# Nanobody substitutions against a DinB-like protein

The target was a DinB-like domain-containing protein from Bacteroidota.

Target sequence: MTIAAVITDVSNTLIDTFSTIDTWFEKDGNLRAYRPVHNGWTIDEILEHIGLTNHYLLILIEKAATKAVANIQQADLANELANHTFQHEKLATIGQHQSFTWIRPEHMEPKGINASTEVRQQLKTQVQQCLHTLHRLSGGEGVLYKTTMSVNGLGKLNVYEYIYFLAQHGRRHITQMEKNEMAFHSVIK

Starting nanobody (VHH), numbered sequentially like the target: QVQLQESGGGVVGPGGSLRLACAFSGRTSILTYMAWFRQTPGEERDFVAAIRTSDDVTSYGDFVEGRFTITRDNAKNTVNLQMNFLKPEDTADYYCAALRSGLRRPGTMYWGQGTQVTVSS

This is the structural model for those sequences.
Amino acid sequence: MTIAAVITDVSNTLIDTFSTIDTWFEKDGNLRAYRPVHNGWTIDEILEHIGLTNHYLLILIEKAATKAVANIQQADLANELANHTFQHEKLATIGQHQSFTWIRPEHMEPKGINASTEVRQQLKTQVQQCLHTLHRLSGGEGVLYKTTMSVNGLGKLNVYEYIYFLAQHGRRHITQMEKNEMAFHSVIK
Amino acid sequence: QVQLQESGGGVVGPGGSLRLACAFSGRTSILTYMAWFRQTPGEERDFVAAIRTSDDVTSYGDFVEGRFTITRDNAKNTVNLQMNFLKPEDTADYYCAALRSGLRRPGTMYWGQGTQVTVSS
């Protein structure tokens, strides 16, 4: 898969994922506030968590992007691109709810204090930041630096894989919100 | 409206397989999800699997762990649940369900009458 095709796939996955997430802000308020019985989050809390996680991932993504650009002078980019790989299968498992146990740091847990409109705007800004970074790295420069990801034994990810991970995390939570919707209707008469 | 009818339940030994089917009739074009739930006596219904009608994206309950597969056959207006590697704890009444998801208003859930699955040695 060419790096241009990778960048296109990551961009499309990001846009599709967060366009879908955005529709959940329009769901009925009783549904969004429903707390599942199994110690689950409400839909509003899931949405807040997505924003919190994106915030911290973007700190790492932007740092990695800066380092990747800095490596241009010392790298044979053509050779790096010829030998580059993209971990589609491993990263896609992140998007499947329940593919592994996610141990969340306390700072990524939702506090229930952010207004829905503020979270919605936060997500839009974060997606635009990701798309801007992909544009900035459109020549494939993002393969020139890898950052370790501790989740699910993923190892070292280049910048494109890290942004794809961000999108897949969002997809994981779409499935979680769908389960909340079905649970809500399974107990409402 | 929408009517649902399950079939394929029965008795099987541990490690065995069963295939459940759900036939849909009525105004099925309004449905956003088709799903399976299960229930043991005295307990709440448990989510098993769902398929989104627009793009066939699937989701599964935690306990499934890759053992069950939900599929949809649009030509026959049916949804199937292939259940493999069955365990005694999978013993339950299995209900077909369908959701018309609402925007800004609650949706509507439609239920079948259930089919019994028993896993015993």
């Amino acid at each position: 898969m060419t790096i241009a095709a990778v960048i296109t796939d990551v961009s499309n996955t990001l846009i599709d994922t967060f366009s879908t997430i955005d529709t959940w802000f329009e769901k009925d308020g009783n549904l969004r506030a429903y707390r599942p019985v199994h110690n689950g989050w409400t839909i509003d809390e899931i949405l807040e968590h997505i924003g919190l996680t994106n915030h911290y991932l973007l700190i790492l993504i932007e740092k990695a992007a800066t380092k990747a650009v800095a490596n241009i002078q010392q790298a044979d980019l053509a050779n790096e691109l010829a030998n580059h790989t993209f971990q589609h299968e491993k990263l896609a498992t992140i998007g499947q709810h329940q593919s592994f146990t996610w141990i969340r740091p306390e700072h990524m847990e939702p506090k229930g204090i952010n207004a829905s409109t503020e979270v919605r705007q936060q997500l839009k800004t974060q997606v635009q930041q990701c798309l801007h970074t992909l544009h900035r790295l459109s020549g494939g420069e993002g393969v020139l630096y890898k950052t370790t990801m501790s989740v699910n034994g993923l190892g070292k990810l280049n910048v494109y894989e890290y942004i794809y991970f961000l999108a897949q995390h969002g997809r994981r939570h779409i499935t979680q919100m769908e389960k909340n919707e079905m649970a809500f209707h399974s107990v409402i008469k | 409206q929408v009517q649902l009818q399950e079939s394929g339940g029965g008795v099987v030994g541990p490690g065995g397989s069963l295939r459940l089917a759900c036939a849909f009739s009525g105004r099925t074009s309004i449905l956003t999800y088709m799903a399976w739930f299960r229930q043991t006596p005295g307990e709440e219904r448990d989510f098993v699997a769902a398929i989104r009608t627009s793009d066939d994206v699937t989701s599964y309950g935690d306990f499934v762990e890759g053992r069950f597969t939900i599929t949809r056959d649009n030509a026959k207006n049916t949804v199937n649940l292939q259940m493999n590697f069955l365990k005694p704890e999978d013993t339950a009444d299995y209900y077909c369900a369908a959701l018309r998801s609402g925007l800004r208003r609650p949706g509507t859930m439609y239920w079948g009458q259930g089919t019994q699955v028993t896993v015993s040695s």

All structures and binding effects described here were predicted by computation, and none was measured.

## R104H

The starting nanobody served as the template, the best design so far. Its CDR3 residue R104 formed a salt bridge and a backbone-to-backbone hydrogen bond with target E26. With R104H, the predicted effect was negative. The candidate could not be placed reliably on the target. Histidine is shorter than arginine and mostly uncharged, so it probably could not sustain the salt bridge.

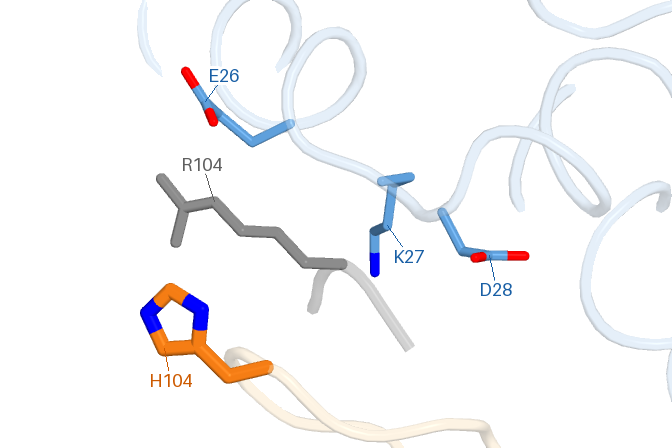
R104H laid onto the template's pose near target E26, K27 and D28, with the old side chain gray, the new one orange and target residues blue. Only one of the repeated predictions is pictured each time, with dashes for its possible hydrogen bonds; the text counts only contacts that most of the models share.

## G102L

CDR3 residue G102 only grazed target K27 and E181. Substituting leucine had a negative predicted effect. No dependable binding pose emerged, and glycine's faint contacts did not explain why.

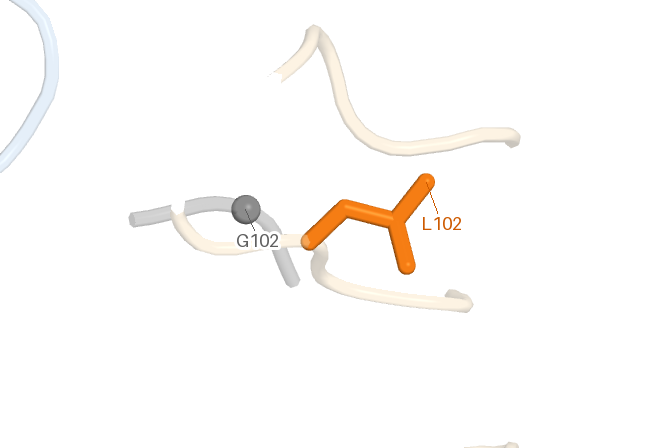
G102L laid onto the template's pose, with no target residue close enough to draw.

## G102S + R104Y

This candidate changed both G102, lightly touching target K27 and E181, and R104, paired with target E26. The predicted effect was strongly negative, and the binding mode was unresolved. Tyrosine cannot form a salt bridge, a plausible cause, although serine's share could not be separated.

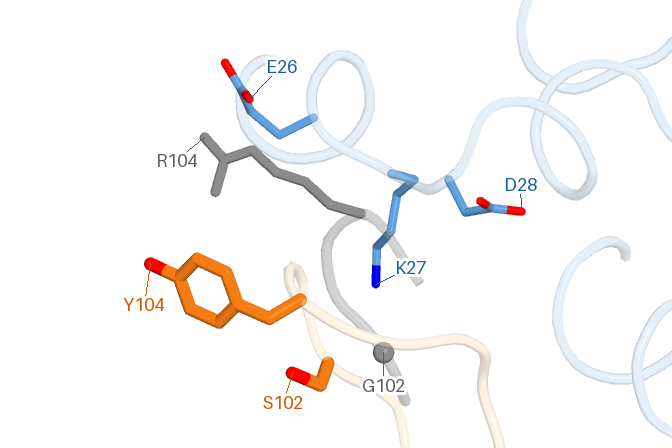
G102S + R104Y laid onto the template's pose near target E26, K27 and D28.

## L99H + G102T

In CDR3, L99 lay against target E181 and H185, while G102 brushed target K27 and E181. Together the substitutions had a large negative predicted effect. The pose became uncertain. A polar ring may have fitted poorly in leucine's place, or branched threonine may have strained the loop.

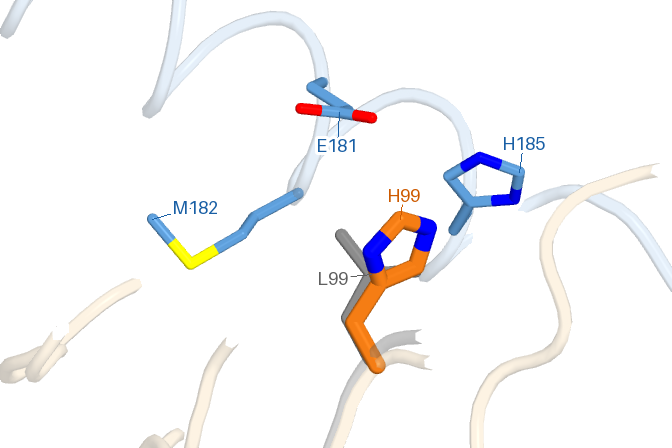
L99H, from L99H + G102T, laid onto the template's pose near target E181, M182 and H185.

## Y33F + A35R

In CDR1, Y33 rested on target E178 and hydrogen-bonded to it, and A35 just reached target M182. The pair's predicted effect was sharply negative, with no credible pose. Phenylalanine lacks the hydrogen-bonding hydroxyl, and arginine brought bulk and charge beside a nonpolar methionine. Either could have been responsible.

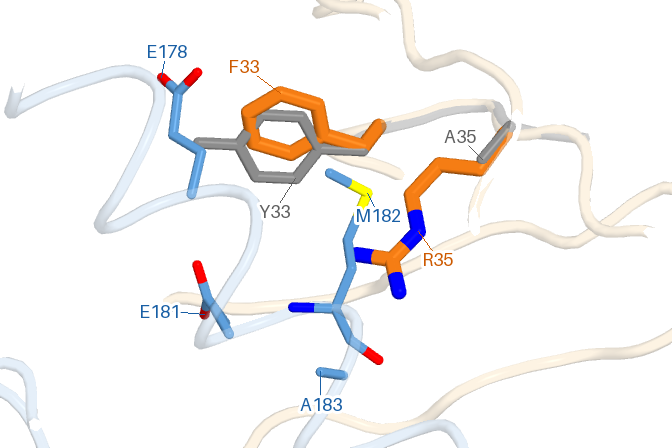
Y33F + A35R laid onto the template's pose near target E178, E181, M182 and A183.

## P106L

CDR3 residue P106 sat against target D28. Leucine here had a strongly positive predicted effect, and the candidate became the template. L106 kept the D28 contact and also reached target F184, while the backbone of binder G102 gained a hydrogen bond to target K27. The longer nonpolar side chain probably suited the aromatic surface, and removing proline's constraint may have let the loop settle.

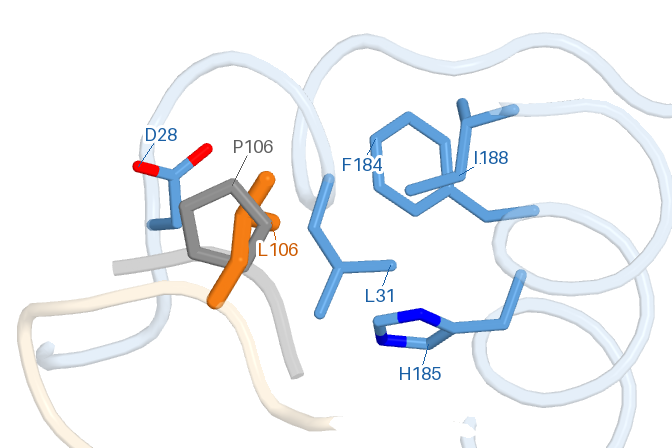
P106L with target D28, L31, F184, H185 and I188.

## V57G

V57, in CDR2, had no consistent contact with the target. The predicted effect of V57G was positive, so it joined P106L in the template. Glycine made no lasting contact either, leaving the gain unexplained at the interface. An indirect change in CDR2 shape was one possibility.

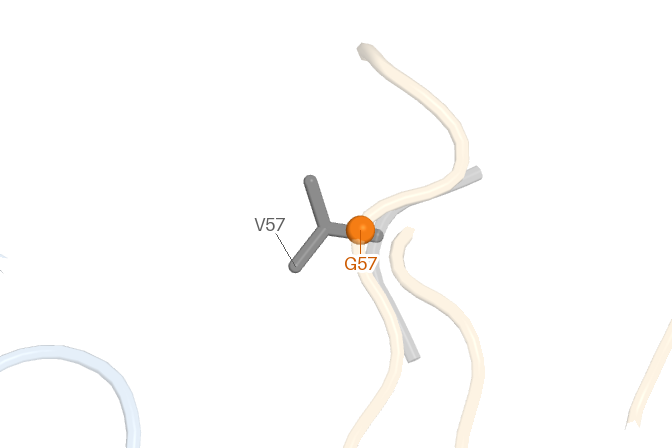
V57G, with no target residue near enough to draw.

## A50P + L106R

CDR2 residue A50 contacted target M182, and L106 in CDR3 now lay against target D28, F184 and H185. A large negative effect was predicted for the pair. The complex could not be modelled with confidence. Proline may have distorted the strand facing M182, or charged arginine may have been a poor partner for F184 despite the nearby aspartate.

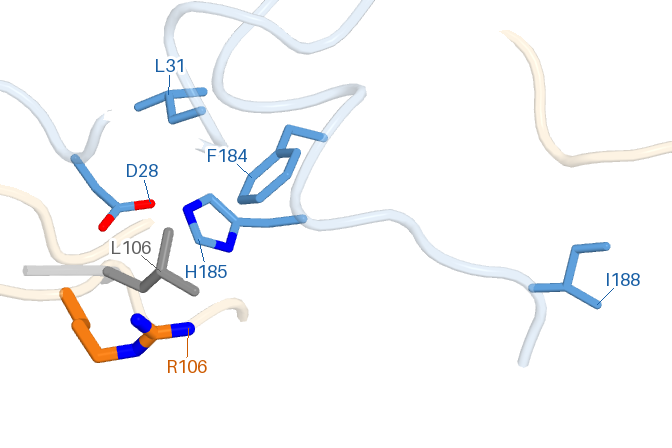
L106R, from A50P + L106R, with target D28, L31, F184, H185 and I188.

## S101K + G107L

Within CDR3, S101 hydrogen-bonded to target E181, and G107 skimmed target H185. Enlarging both gave a strongly negative predicted effect and no trustworthy pose. Lysine could in principle pair with glutamate, but it may have been too long for serine's site. Leucine at 107 could equally have disturbed the loop.

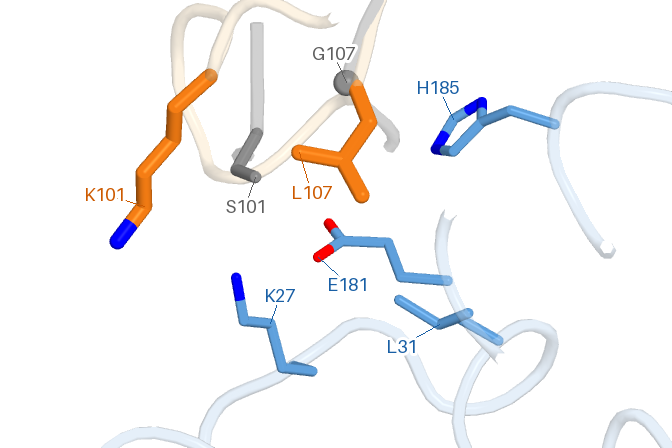
S101K + G107L laid onto the template's pose near target K27, L31, E181 and H185.

## Y33H + G102L

Binder Y33 hydrogen-bonded to target E178 and leaned on both E178 and M182. The backbone of binder G102 bonded to target K27. Here the predicted effect was positive, and both substitutions entered the template.

H33 kept the hydrogen bond and packing with E178 but lost the M182 contact. L102 retained the backbone bond, and binder S101 gained its own hydrogen bond to K27. Histidine apparently supplied the polar ring that E178 suited. Neither substitution could take sole credit: G102L alone had been unfavorable on the starting design, so its effect seemed to depend on the surrounding sequence.

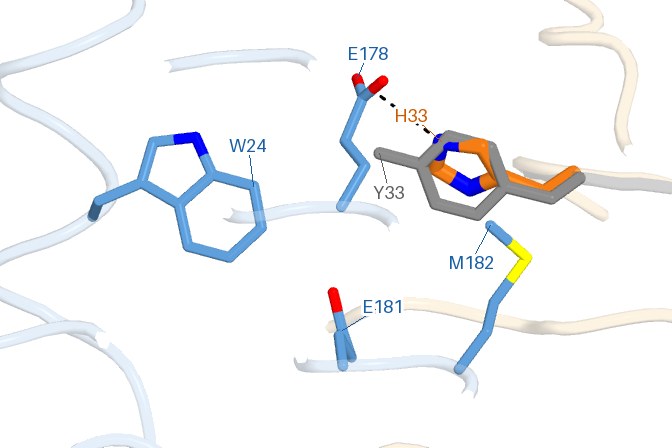
Y33H, from Y33H + G102L, with target W24, E178, E181 and M182.

## L106Y + G107N

Binder L106 covered target D28, F184 and H185, and its neighbor G107 lightly touched H185. For this candidate the predicted effect was heavily negative. Its position on the target was ill-defined. Tyrosine may have been too bulky for leucine's site, or the loop may have needed glycine at 107.

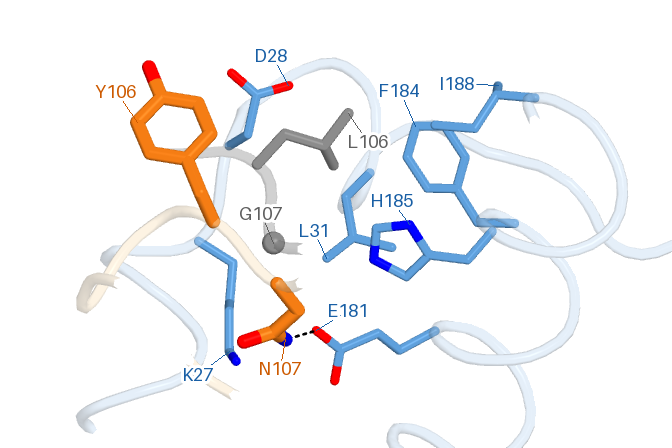
L106Y + G107N with target K27, D28, L31, E181, F184, H185 and I188.

## G107P

This candidate changed only binder G107, with its marginal contact to target H185. Proline produced a large negative predicted effect, and no reliable pose remained. Glycine allows backbone angles that proline forbids, so the position probably mattered more for CDR3 shape than for direct contact.

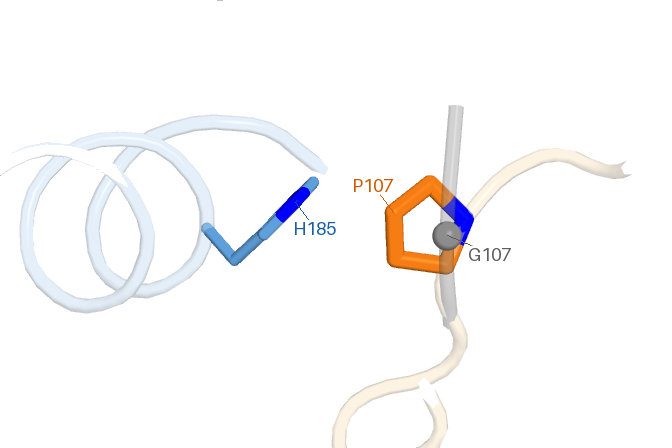
G107P beside target H185.

## L102K

Binder L102 engaged target K27 through a backbone hydrogen bond. The predicted effect of lysine was essentially neutral, and the template kept leucine. K102 made the same bond, while binder H33 picked up contact with target M182. On this template, the backbone at 102 appeared to matter more than side-chain charge.

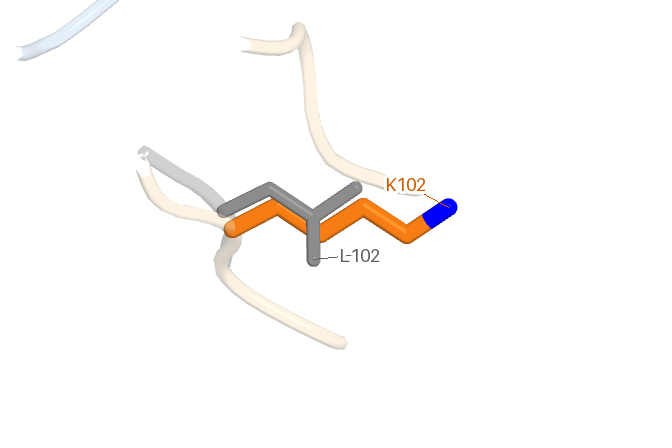
L102K, with no target residue close enough to draw.

## L102Y + R104P

The backbone of binder L102 bonded to target K27. Binder R104 held target E26 through packing, a salt bridge and a backbone hydrogen bond. Replacing both had a negative predicted effect.

Y102 only brushed K27, and P104 only grazed target E26 and D28, although binder H33 gained contact with target M182. Proline has neither a positive charge nor a backbone NH, which probably cost the hold on E26. Tyrosine may also have contributed.

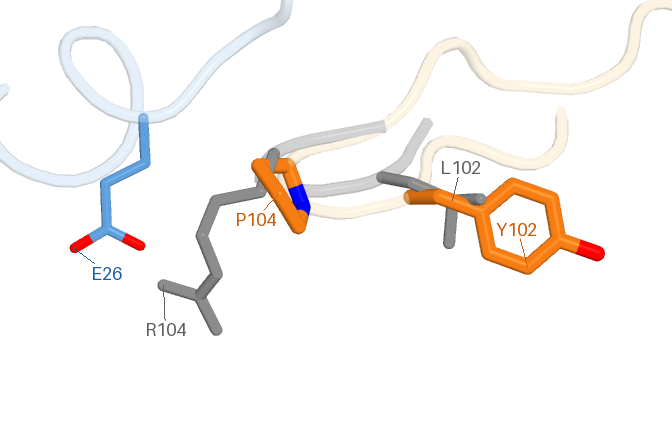
L102Y + R104P with target E26.

## L103F

CDR3 residue L103 nestled against target T23, E26 and K27. Phenylalanine's predicted effect was negligible, so the template stood. F103 kept the T23 and E26 contacts but lost K27. The site seemed to accept either nonpolar side chain without rewarding the larger one.

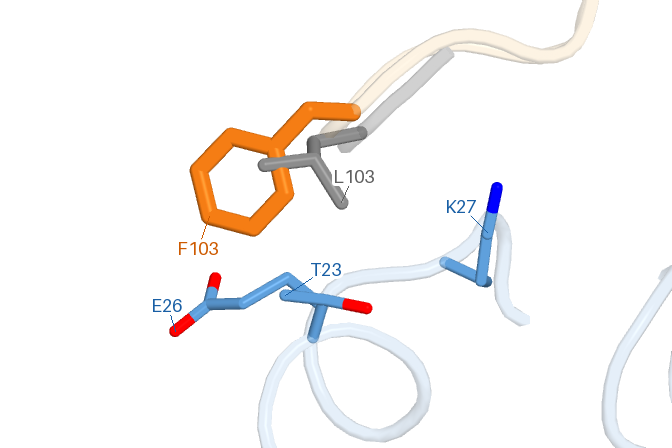
L103F with target T23, E26 and K27.

## R52I

In CDR2, R52 formed a salt bridge with target E178. With isoleucine, the predicted effect was strongly negative. I52 still touched E178, and binder H33 added contact with target M182, but the salt bridge was gone. Nonpolar packing was apparently a poor replacement for a charge partner at this glutamate.

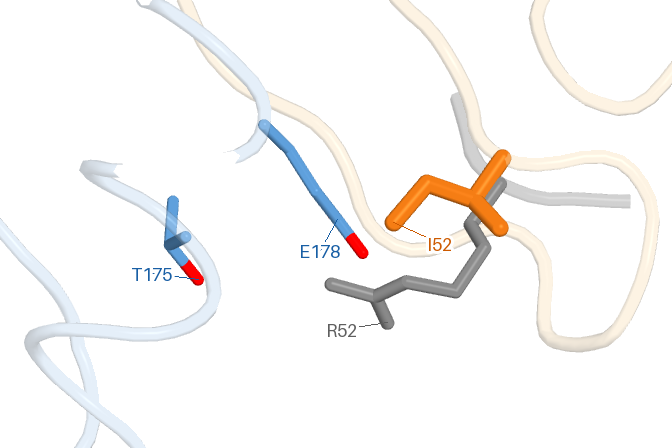
R52I with target T175 and E178.

## G107T

Binder G107 made only glancing contact with target H185. Threonine's predicted effect was negative.

T107 hydrogen-bonded to target E181 and H185, packed against E181, and bonded to H185 through its backbone as well. Binder R105 gained a backbone-to-backbone bond with target D28. However, binder S101 lost its hydrogen bonds to target K27 and E181, and binder L102 lost its backbone bond to K27. The loop seemed to have rearranged, trading established interactions for less useful ones.

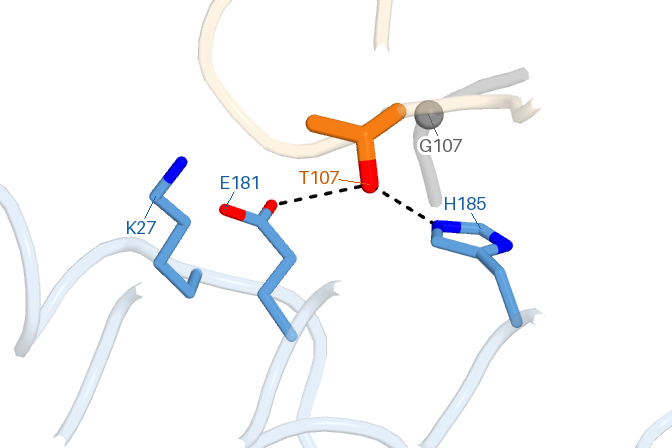
G107T with target K27, E181 and H185.

## The final template

The best design overall carried Y33H + V57G + G102L + P106L. Its predicted binding was far better than that of the start, and its interface was modelled with moderate confidence.

Final sequence: QVQLQESGGGVVGPGGSLRLACAFSGRTSILTHMAWFRQTPGEERDFVAAIRTSDDGTSYGDFVEGRFTITRDNAKNTVNLQMNFLKPEDTADYYCAALRSLLRRLGTMYWGQGTQVTVSS

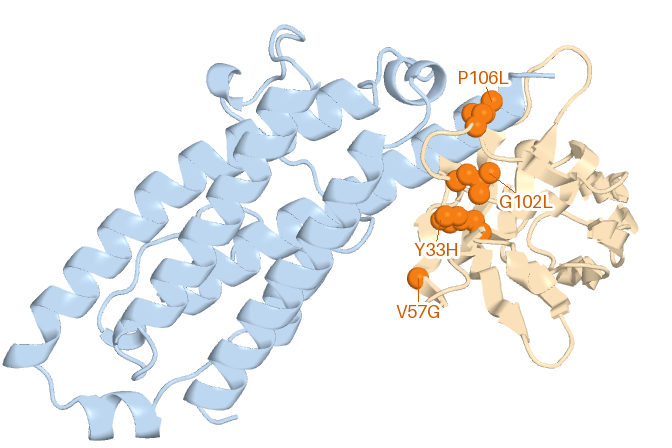
The final complex, with the target pale blue, the binder pale orange and the side chains changed from the start as orange spheres.

## What the target wants from a binder

The predictions favored arginine at binder positions 52 and 104, opposite target E178 and E26. Every candidate that removed either fared worse. Position 33 appeared to suit a hydrogen-bonding ring, histidine or tyrosine, facing E178.

In CDR3, leucine at 106, against target D28, F184 and H185, gave the clearest single gain. Arginine and tyrosine there were unfavorable, though tried only in pairs. The favored loop kept a small polar serine at 101 for target K27 and E181, a backbone bond from 102 to K27, and leucine or phenylalanine at 103. Leucine and lysine were comparable at 102 on the final template. Glycine was preferred at 107, and also at 57, away from the interface.

The remaining contacts were mostly nonpolar. Binder F37, F47, A50 and M109 surrounded target M182, L99 and M109 met target H185, and F37 and W111 met target S186. Binder F47, S59 and the Y60 backbone engaged target K179. None of these was tested alone.

The predictions argued against removing the salt bridges, placing proline at 107 (and possibly at 50 or 104), and adding contacts at the expense of CDR3's existing hydrogen bonds to target K27 and E181.